# Side-chain swaps in a minibinder against a DUF3122 protein

A phenylalanine on a loop, with a proline beside it, marks the binding site on the target, a DUF3122 domain-containing protein from Cyanobacteriota. The neighbouring strands present polar and basic side chains.

Target sequence: MARFRQKLMIWLSVLLLTTCFFAQPSLAAYDVIANHPDEPFRSVLFRSKQSLRDRSGNSWQVVVFRYGSPEGLTPVTLRLVGFPGIVTFRHPQDLTLTSEARSWQAAERPTPQTAVPNVGEYDLTKIVQQLPIGGSLKLRLPLDDRSEVLRVPGFVVQEWQQVARAEP

Starting minibinder, 81 residues: MKEVEAIFYDPKFNEYRVRLDGKRYVLSVLENPKIKLYLAILVDSKDRILPLAPHAEIDDDGNLTRLEDLDGEEYRIKLKR

Here is the predicted structure of the unmutated complex.
Amino acid sequence: MARFRQKLMIWLSVLLLTTCFFAQPSLAAYDVIANHPDEPFRSVLFRSKQSLRDRSGNSWQVVVFRYGSPEGLTPVTLRLVGFPGIVTFRHPQDLTLTSEARSWQAAERPTPQTAVPNVGEYDLTKIVQQLPIGGSLKLRLPLDDRSEVLRVPGFVVQEWQQVARAEP
Amino acid sequence: MKEVEAIFYDPKFNEYRVRLDGKRYVLSVLENPKIKLYLAILVDSKDRILPLAPHAEIDDDGNLTRLEDLDGEEYRIKLKR
Repeated sequence: MARFRQKLMIWLSVLLLTTCFFAQPSLAAYDVIANHPDEPFRSVLFRSKQSLRDRSGNSWQVVVFRYGSPEGLTPVTLRLVGFPGIVTFRHPQDLTLTSEARSWQAAERPTPQTAVPNVGEYDLTKIVQQLPIGGSLKLRLPLDDRSEVLRVPGFVVQEWQQVARAEP
Repeated sequence: MKEVEAIFYDPKFNEYRVRLDGKRYVLSVLENPKIKLYLAILVDSKDRILPLAPHAEIDDDGNLTRLEDLDGEEYRIKLKR
């Protein structure tokens, strides 16, 4: 009796953890952050943030963001953060995005004086609304030693498109 | 000794608002199950990524329990102010 109830509790706990892991859809597609007092050009931040895995099984933080400012909206930026010592981005190099037979290029946005080898930033402004939400989008990551593939689910692409359409 | 104060946790983005040496940052943790490591990603108020804090640990309740710098020196974690 007690061992059966304990095993059932463990099984239900494993199921719950698994469900929570796979059932964490983003209900909010983006974030809004108030302007920081010491940054006069940052009034509102619109952001999508996801943890995704590449084809090699390594994890990436994938952020798409845009700021509202007194002069309008900044470019839609895609930031990719990988693990130091595992990945280093090749520079200069644009990002290639593909879906089936279509291909897009996102211009590199290098951080000037604080560039981090495992961080890549790309301008999605011109292409983000063209990206498919029904098919699997692939990012061909331009690493110094290889071309790695990162799949982006359709709901994440939808978040990017919402960030791009956000208004202050 | 380096000190990090965890101000609050934002479960929507799995992020911590932290104060490190008197300055505010957003800290997020990226888990890589392939290599069984956690990466701490710190973003300052100008949306710049710091030269990395290479390791963070989070307990089952979502509390930040360990943070190391690039030299492997552990930060002293202060919860709530």

Nothing here is measured: structures and binding outcomes alike are a model's predictions. Each trial alters the incumbent, the best design so far, which stays unless outperformed. Target residues are labelled as such; all others are the binder's.

## Trial 1: Leu37Lys, Leu52Ile

Leu37 grazes target Phe83, while Leu52 has no lasting contact. The variant is predicted to bind much more weakly than the starting design. It finds no reliable pose, so contacts cannot explain the loss.

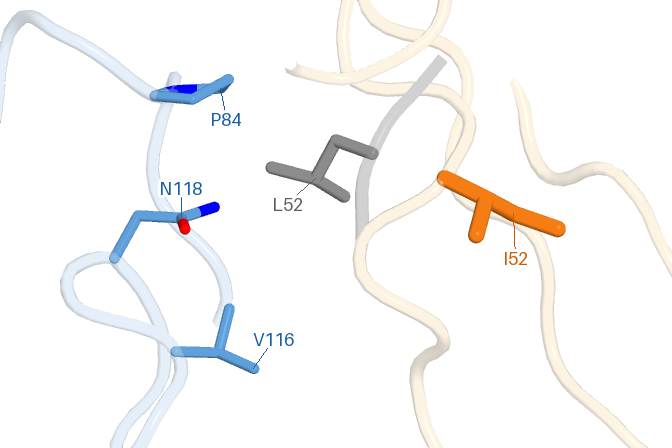
Leu52Ile, with the old side chain gray, the new one orange, and target Pro84, Val116 and Asn118 blue. Dashes in these pictures mark polar contacts in a single prediction; a bond that most other predictions lack is treated as absent in the text.

## Trial 2: Glu31Lys, Leu52Tyr

Glu31 makes a backbone hydrogen bond to target Ser59; Leu52 has no partner. Predicted binding by the variant trails the incumbent's by far. No credible complex emerges, perhaps owing to the charge reversal or the bulky ring.

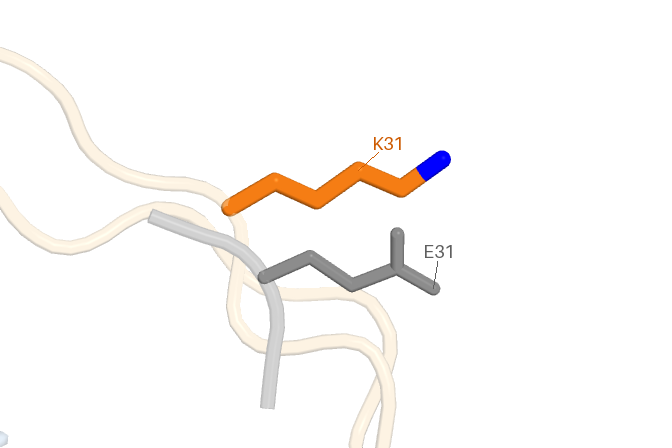
Glu31Lys, with no target residue near enough to draw.

## Trial 3: Leu52Ile, Leu67Met

Neither Leu52, in a loop, nor Leu67, on strand 6, steadily touches the target. Following these swaps, the binder is predicted to bind more strongly, and both are kept. Neither new residue gains a contact, so the benefit may be indirect.

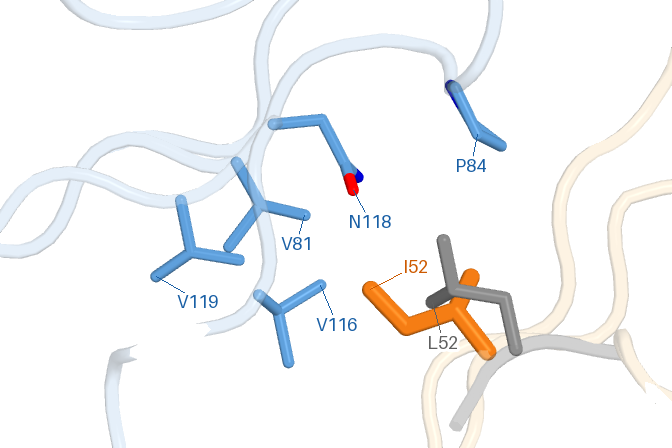
Leu52Ile with target Val81, Pro84 and Val119.

## Trial 4: Glu15Arg, Ile41Met, Val43Ala

Glu15 forms salt bridges with target Arg47 and Lys49. On strand 4, Ile41 rests against target Gln61 and Val81, and Val43 grazes target Arg79. The variant is expected to bind far more weakly. Its placement is uncertain; arginine facing two positive charges is a plausible cause, though not an isolated one.

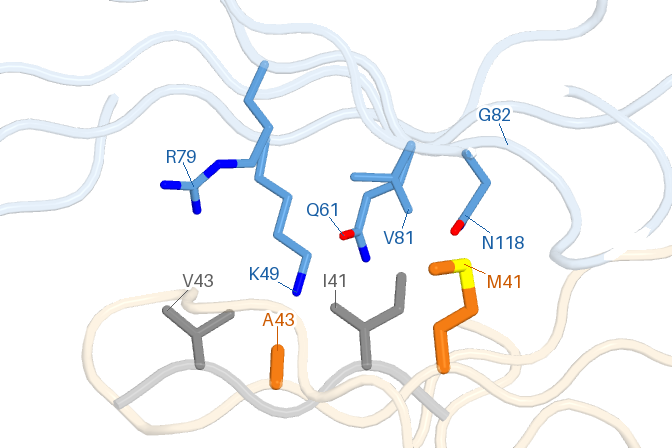
Ile41Met and Val43Ala with target Gln61, Arg79 and Val81.

## Trial 5: Arg24Gln, Val43Ala, Leu70Phe

Arg24 has no steady partner, Val43 skims target Arg79, and Leu70 leans on target Pro84. Computed binding falls far behind the incumbent's. Without a dependable pose, lost bulk at 43 and crowding at 70 remain conjectures.

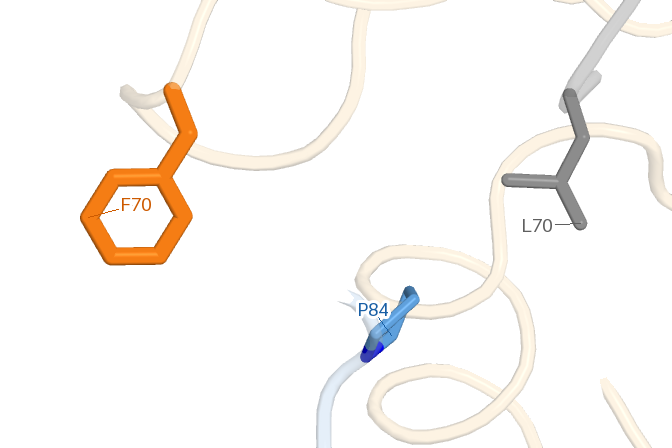
Leu70Phe, overlaid on the earlier pose, with target Pro84.

## Trial 6: Arg24Tyr, Asp47Ser, Leu50Val

Only loop residue Asp47 engages the target, touching its Phe65 and holding its Arg79 by a salt bridge and a backbone hydrogen bond. After these swaps, modelled binding is stronger, and all three carry forward.

Tyr24 now meets target His36 and Glu39. Ser47 trades the salt bridge for a hydrogen bond and adds packing and a backbone bond with target Tyr67. Either the ring's added surface or serine's compact fit could be responsible.

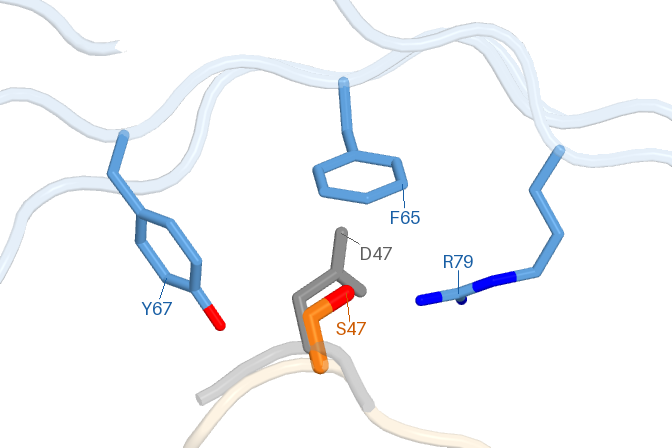
Asp47Ser, with the old binder overlaid on the new pose, beside target Phe65, Tyr67 and Arg79.

## Trial 7: Leu37Lys, Ala53Ser, Pro54Lys

Leu37 brushes target Phe83; Ala53 grazes target Pro84, against which Pro54 packs. The variant is predicted to bind more strongly, and it becomes the incumbent. The new residues make only glancing contacts, while Leu30 gains target Ser51 and Ser47 gains target Leu45. Given trial 1, tolerance of Lys37 seems to depend on context.

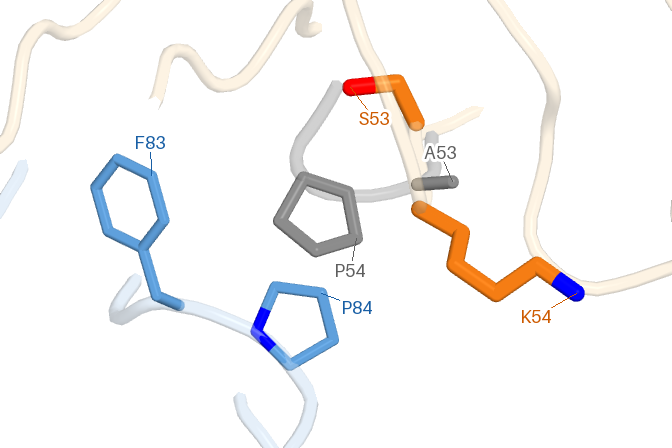
Pro54Lys and Ala53Ser with target Phe83 and Pro84.

## Trial 8: Arg19Phe, Lys37Phe

Arg19 lies outside the interface, and Lys37 just reaches target Phe83. Predicted binding drops far below the incumbent's. Phe37 does settle against target Phe83, while Asn32 loses its packing with target Asn58. These changes hardly explain the drop; replacing two charges with aromatic rings may disturb the binder itself.

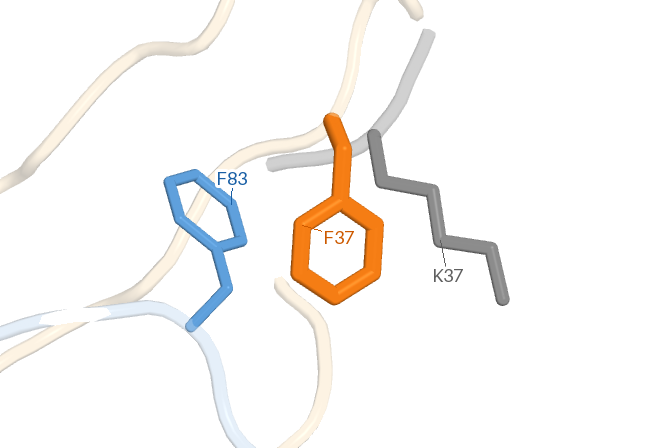
Lys37Phe with target Phe83.

## Trial 9: Leu30Gly, Asn32Glu

On strand 3, Leu30 nestles among target Ser51, Ser59, Trp60, Gln61 and Phe83, and Asn32 hydrogen-bonds to target Asn58. Following these swaps, the binder is expected to bind much more weakly.

Glu32 bonds to target Ser59 instead, Gly30 retains little contact, and Glu31 loses its backbone bond. Glycine probably empties a packed spot and loosens the strand.

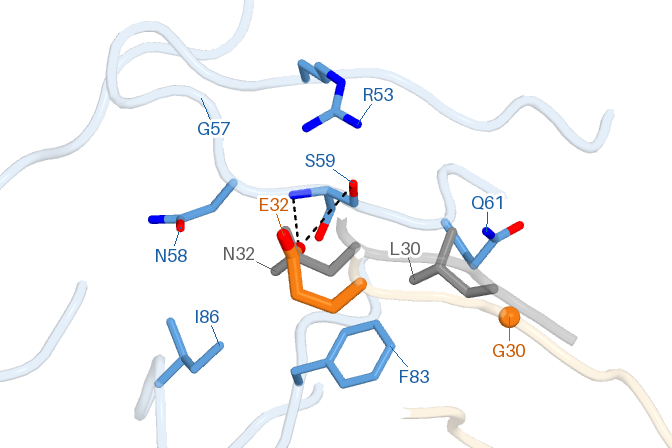
Asn32Glu and Leu30Gly with target Asn58, Ser59, Gln61 and Phe83.

## Trial 10: Asn14Asp, Lys34Leu

Asn14 has no lasting contact; Lys34 hydrogen-bonds to the backbone of target Ser56 and touches target Gly57. The variant is expected to bind on par with the incumbent, which stays. Leu34 keeps the packing without the bond, and Asp14 grazes target Lys49. The bond seems dispensable, or is offset by gains elsewhere.

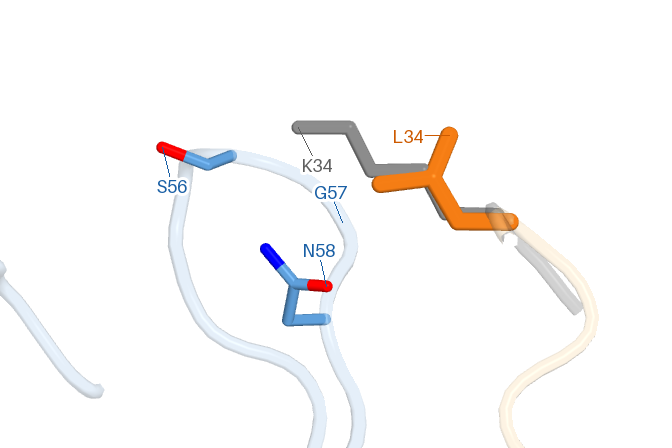
Lys34Leu with target Ser56, Gly57 and Asn58.

## Trial 11: Lys34Leu, Leu39Arg, Ile49Val

Lys34 meets target Ser56 and Gly57, Leu39 covers target Phe83 and Pro84, and Ile49 lies against target Arg79, Gln113 and Val119. Modelled binding lags far behind the incumbent's.

All three replacements still touch the target, but Leu30 loses target Ser51 and Ser59. Since Leu34 is tolerated in trial 10, suspicion falls on arginine's charge against a nonpolar patch, or on the smaller Val49.

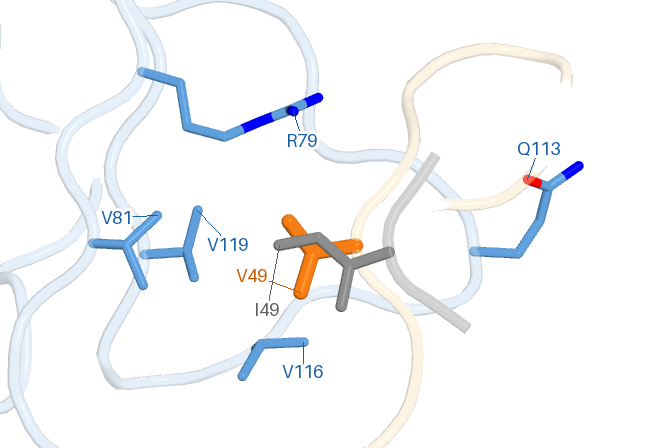
Ile49Val with target Arg79, Val116 and Val119.

## Trial 12: Phe8Lys, Tyr38Arg, Val43Gly

Phe8 has no target partner, Tyr38 skims target Phe83, and Val43 skims target Arg79. With these swaps, the binder is predicted to bind far more weakly. The pose shifts, Gly43 loses contact, and Asp10 approaches the like-charged target Asp31. Stripping hydrophobic side chains from the strands may undermine the fold.

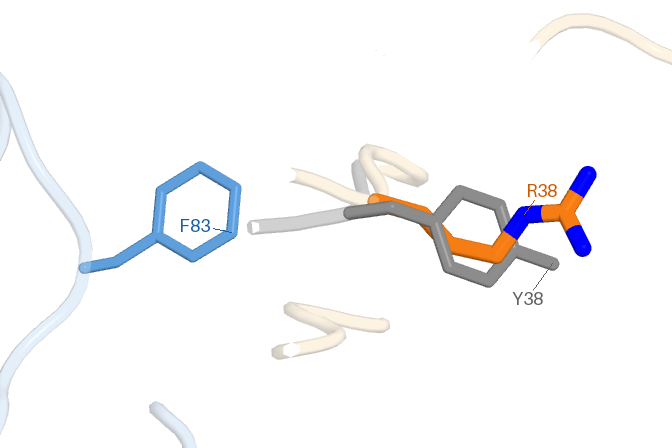
Tyr38Arg with target Phe83.

## Trial 13: Glu15Asp, Tyr24Arg, Ser53Asp

Glu15 pairs with target Arg47 and Lys49, Tyr24 rests on target His36, and Ser53 brushes target Pro84. The variant is predicted to show weaker binding. Asp15 bridges only to target Arg47, likely because it is shorter, and Arg24 scarcely reaches the histidine. Either loss could contribute.

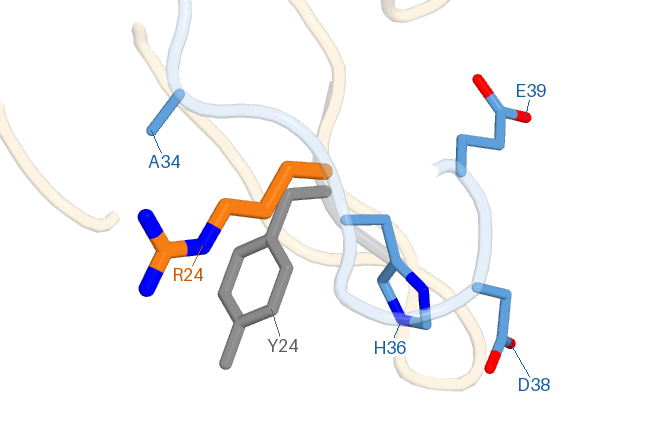
Tyr24Arg with target His36, Asp38 and Glu39.

## Trial 14: Pro33Lys, Leu39Asn

Pro33 grazes target Arg53 and Ser59; Leu39 covers target Phe83 and Pro84. Computed binding trails the incumbent's. Lys33 gains a backbone bond to target Ser59 and Asn39 keeps leucine's partners, but the binder shifts and Leu30 loses much of its packing. A polar amide probably suits the nonpolar patch poorly.

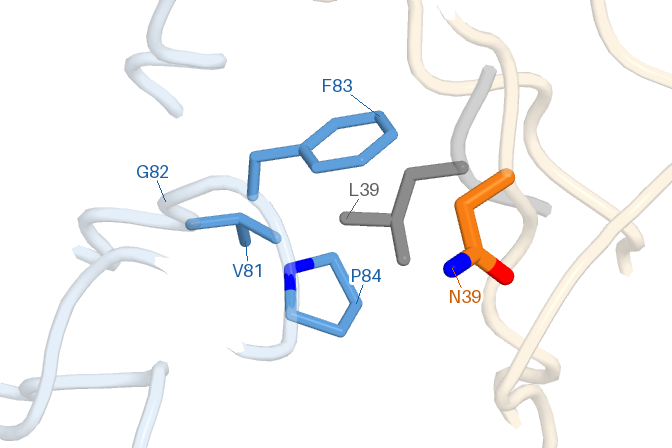
Leu39Asn with target Phe83 and Pro84.

## Trial 15: Arg19Leu, Pro33Thr, Lys34Arg

Arg19 has no partner, Pro33 skims target Arg53 and Ser59, and Lys34 bonds to target Ser56. Following these swaps, the binder is expected to bind about as strongly as before, so the incumbent stays. Thr33 hydrogen-bonds to target Arg53 and Arg34 switches to target Asn58, perhaps gaining little because water competes for such bonds.

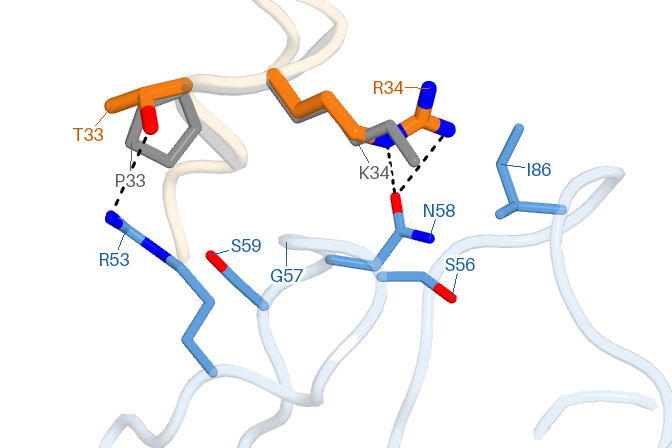
Lys34Arg and Pro33Thr with target Arg53, Ser56 and Asn58.

## Trial 16: Val26Ile, Val43Leu

These strand valines lightly touch target Arg47 and Arg79, respectively. The variant is expected to bind more strongly, and both swaps are kept.

Their own contacts remain light, with Ile26 also reaching target Ile33. Elsewhere, Tyr24 gains a backbone bond to target Asp38, and Ser28 a hydrogen bond to target Lys49. The larger aliphatic side chains may seat the strands better.

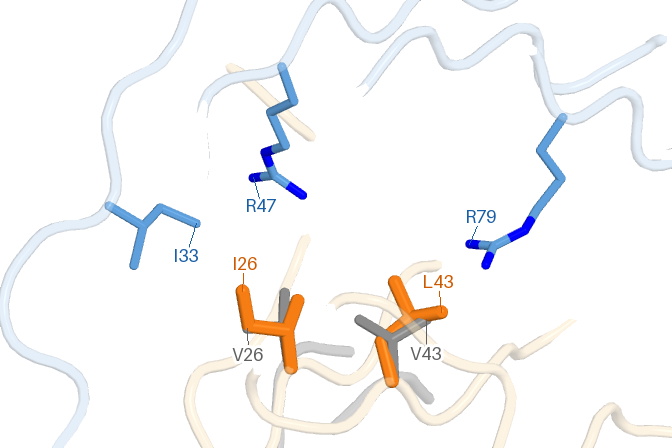
Val26Ile and Val43Leu with target Ile33, Arg47 and Arg79.

## Trial 17: Leu30Phe, Ser45Asn, Ile49Val

Leu30 sits among target Ser59, Trp60, Gln61 and Phe83, Ser45 hydrogen-bonds to target Glu39, and Ile49 meets target Arg79 and Val119. Predicted binding falls short of the incumbent's.

Phe30 keeps the same partners, but Asn45 loses the bond and Val49 exchanges target Val119 for target Gln113. The loop swaps therefore look the likelier cause.

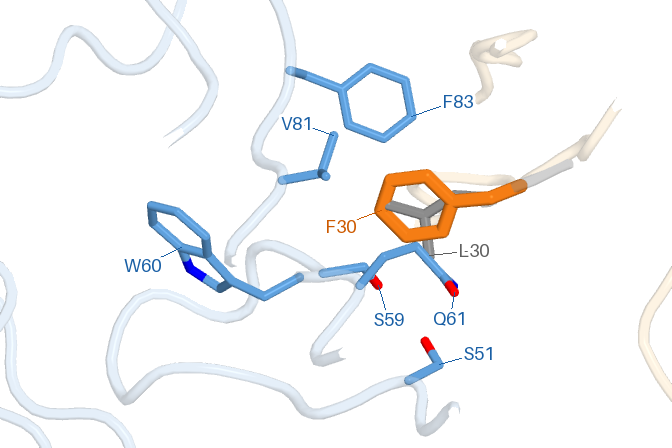
Leu30Phe with target Ser59, Trp60, Gln61 and Phe83.

## Trial 18: Lys37Leu, Leu39Ile

Lys37 brushes target Phe83, while Leu39 covers both that ring and target Pro84. After these swaps, modelled binding is much weaker. Leu37 makes no steady contact, Ile39 loses the proline, and Asn32 loses its bond to target Asn58. Shape may matter at 39 as well as hydrophobicity, although the swaps are not separated.

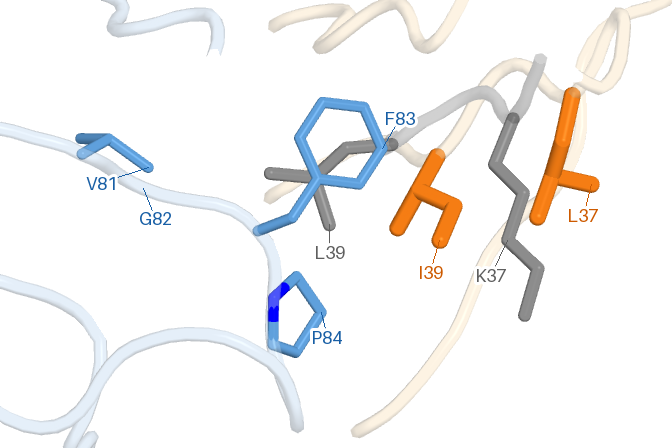
Leu39Ile and Lys37Leu with target Phe83 and Pro84.

## The resulting design

The best design is that of trial 16, which also carries the swaps of trials 3, 6 and 7. It is predicted to bind far more strongly than the start, through a confidently modelled interface.

Final sequence: MKEVEAIFYDPKFNEYRVRLDGKYYILSVLENPKIKKYLAILLDSKSRIVPISKHAEIDDDGNLTRMEDLDGEEYRIKLKR

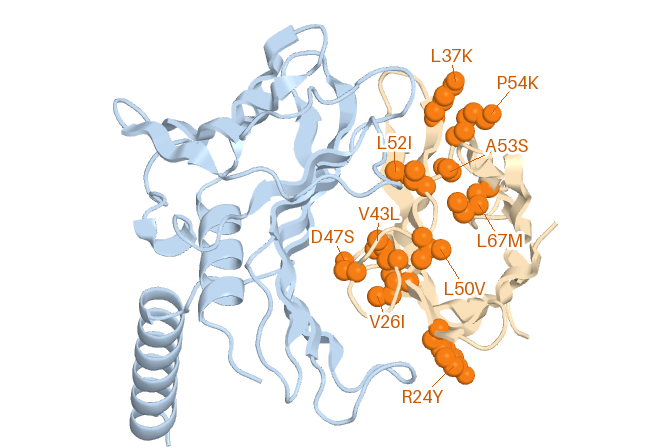
The final complex, with the target pale blue, the binder pale orange and side chains that differ from the start as orange spheres.

## What the target asks of a binder

Because every trial combines swaps, preferences at single positions are inferences. Around target Phe83, the predictions favor nonpolar packing: leucines at binder positions 30 and 39, accompanied by Ile35 and Ile41. Ile49 extends this packing to target Arg79 and Val119.

Among polar contacts, they favor a glutamate at 15, long enough to reach both target Arg47 and Lys49, with Phe13 and Ser28 also engaging that lysine. Glu31 and Asn32 bond to target Ser59 and Asn58. Small hydroxyl side chains suit 45 and 47, facing target Glu39 and Arg79, and tyrosine suits 24. At the margins, larger aliphatic residues at 26 and 43 appear useful, while 33 and 34 tolerate some variety.

The predictions disfavor designs that reverse or shorten the acid at 15, remove the side chain at 30, shrink 43 or 49, make Lys37 hydrophobic, or place a charged, polar or β-branched residue at 39.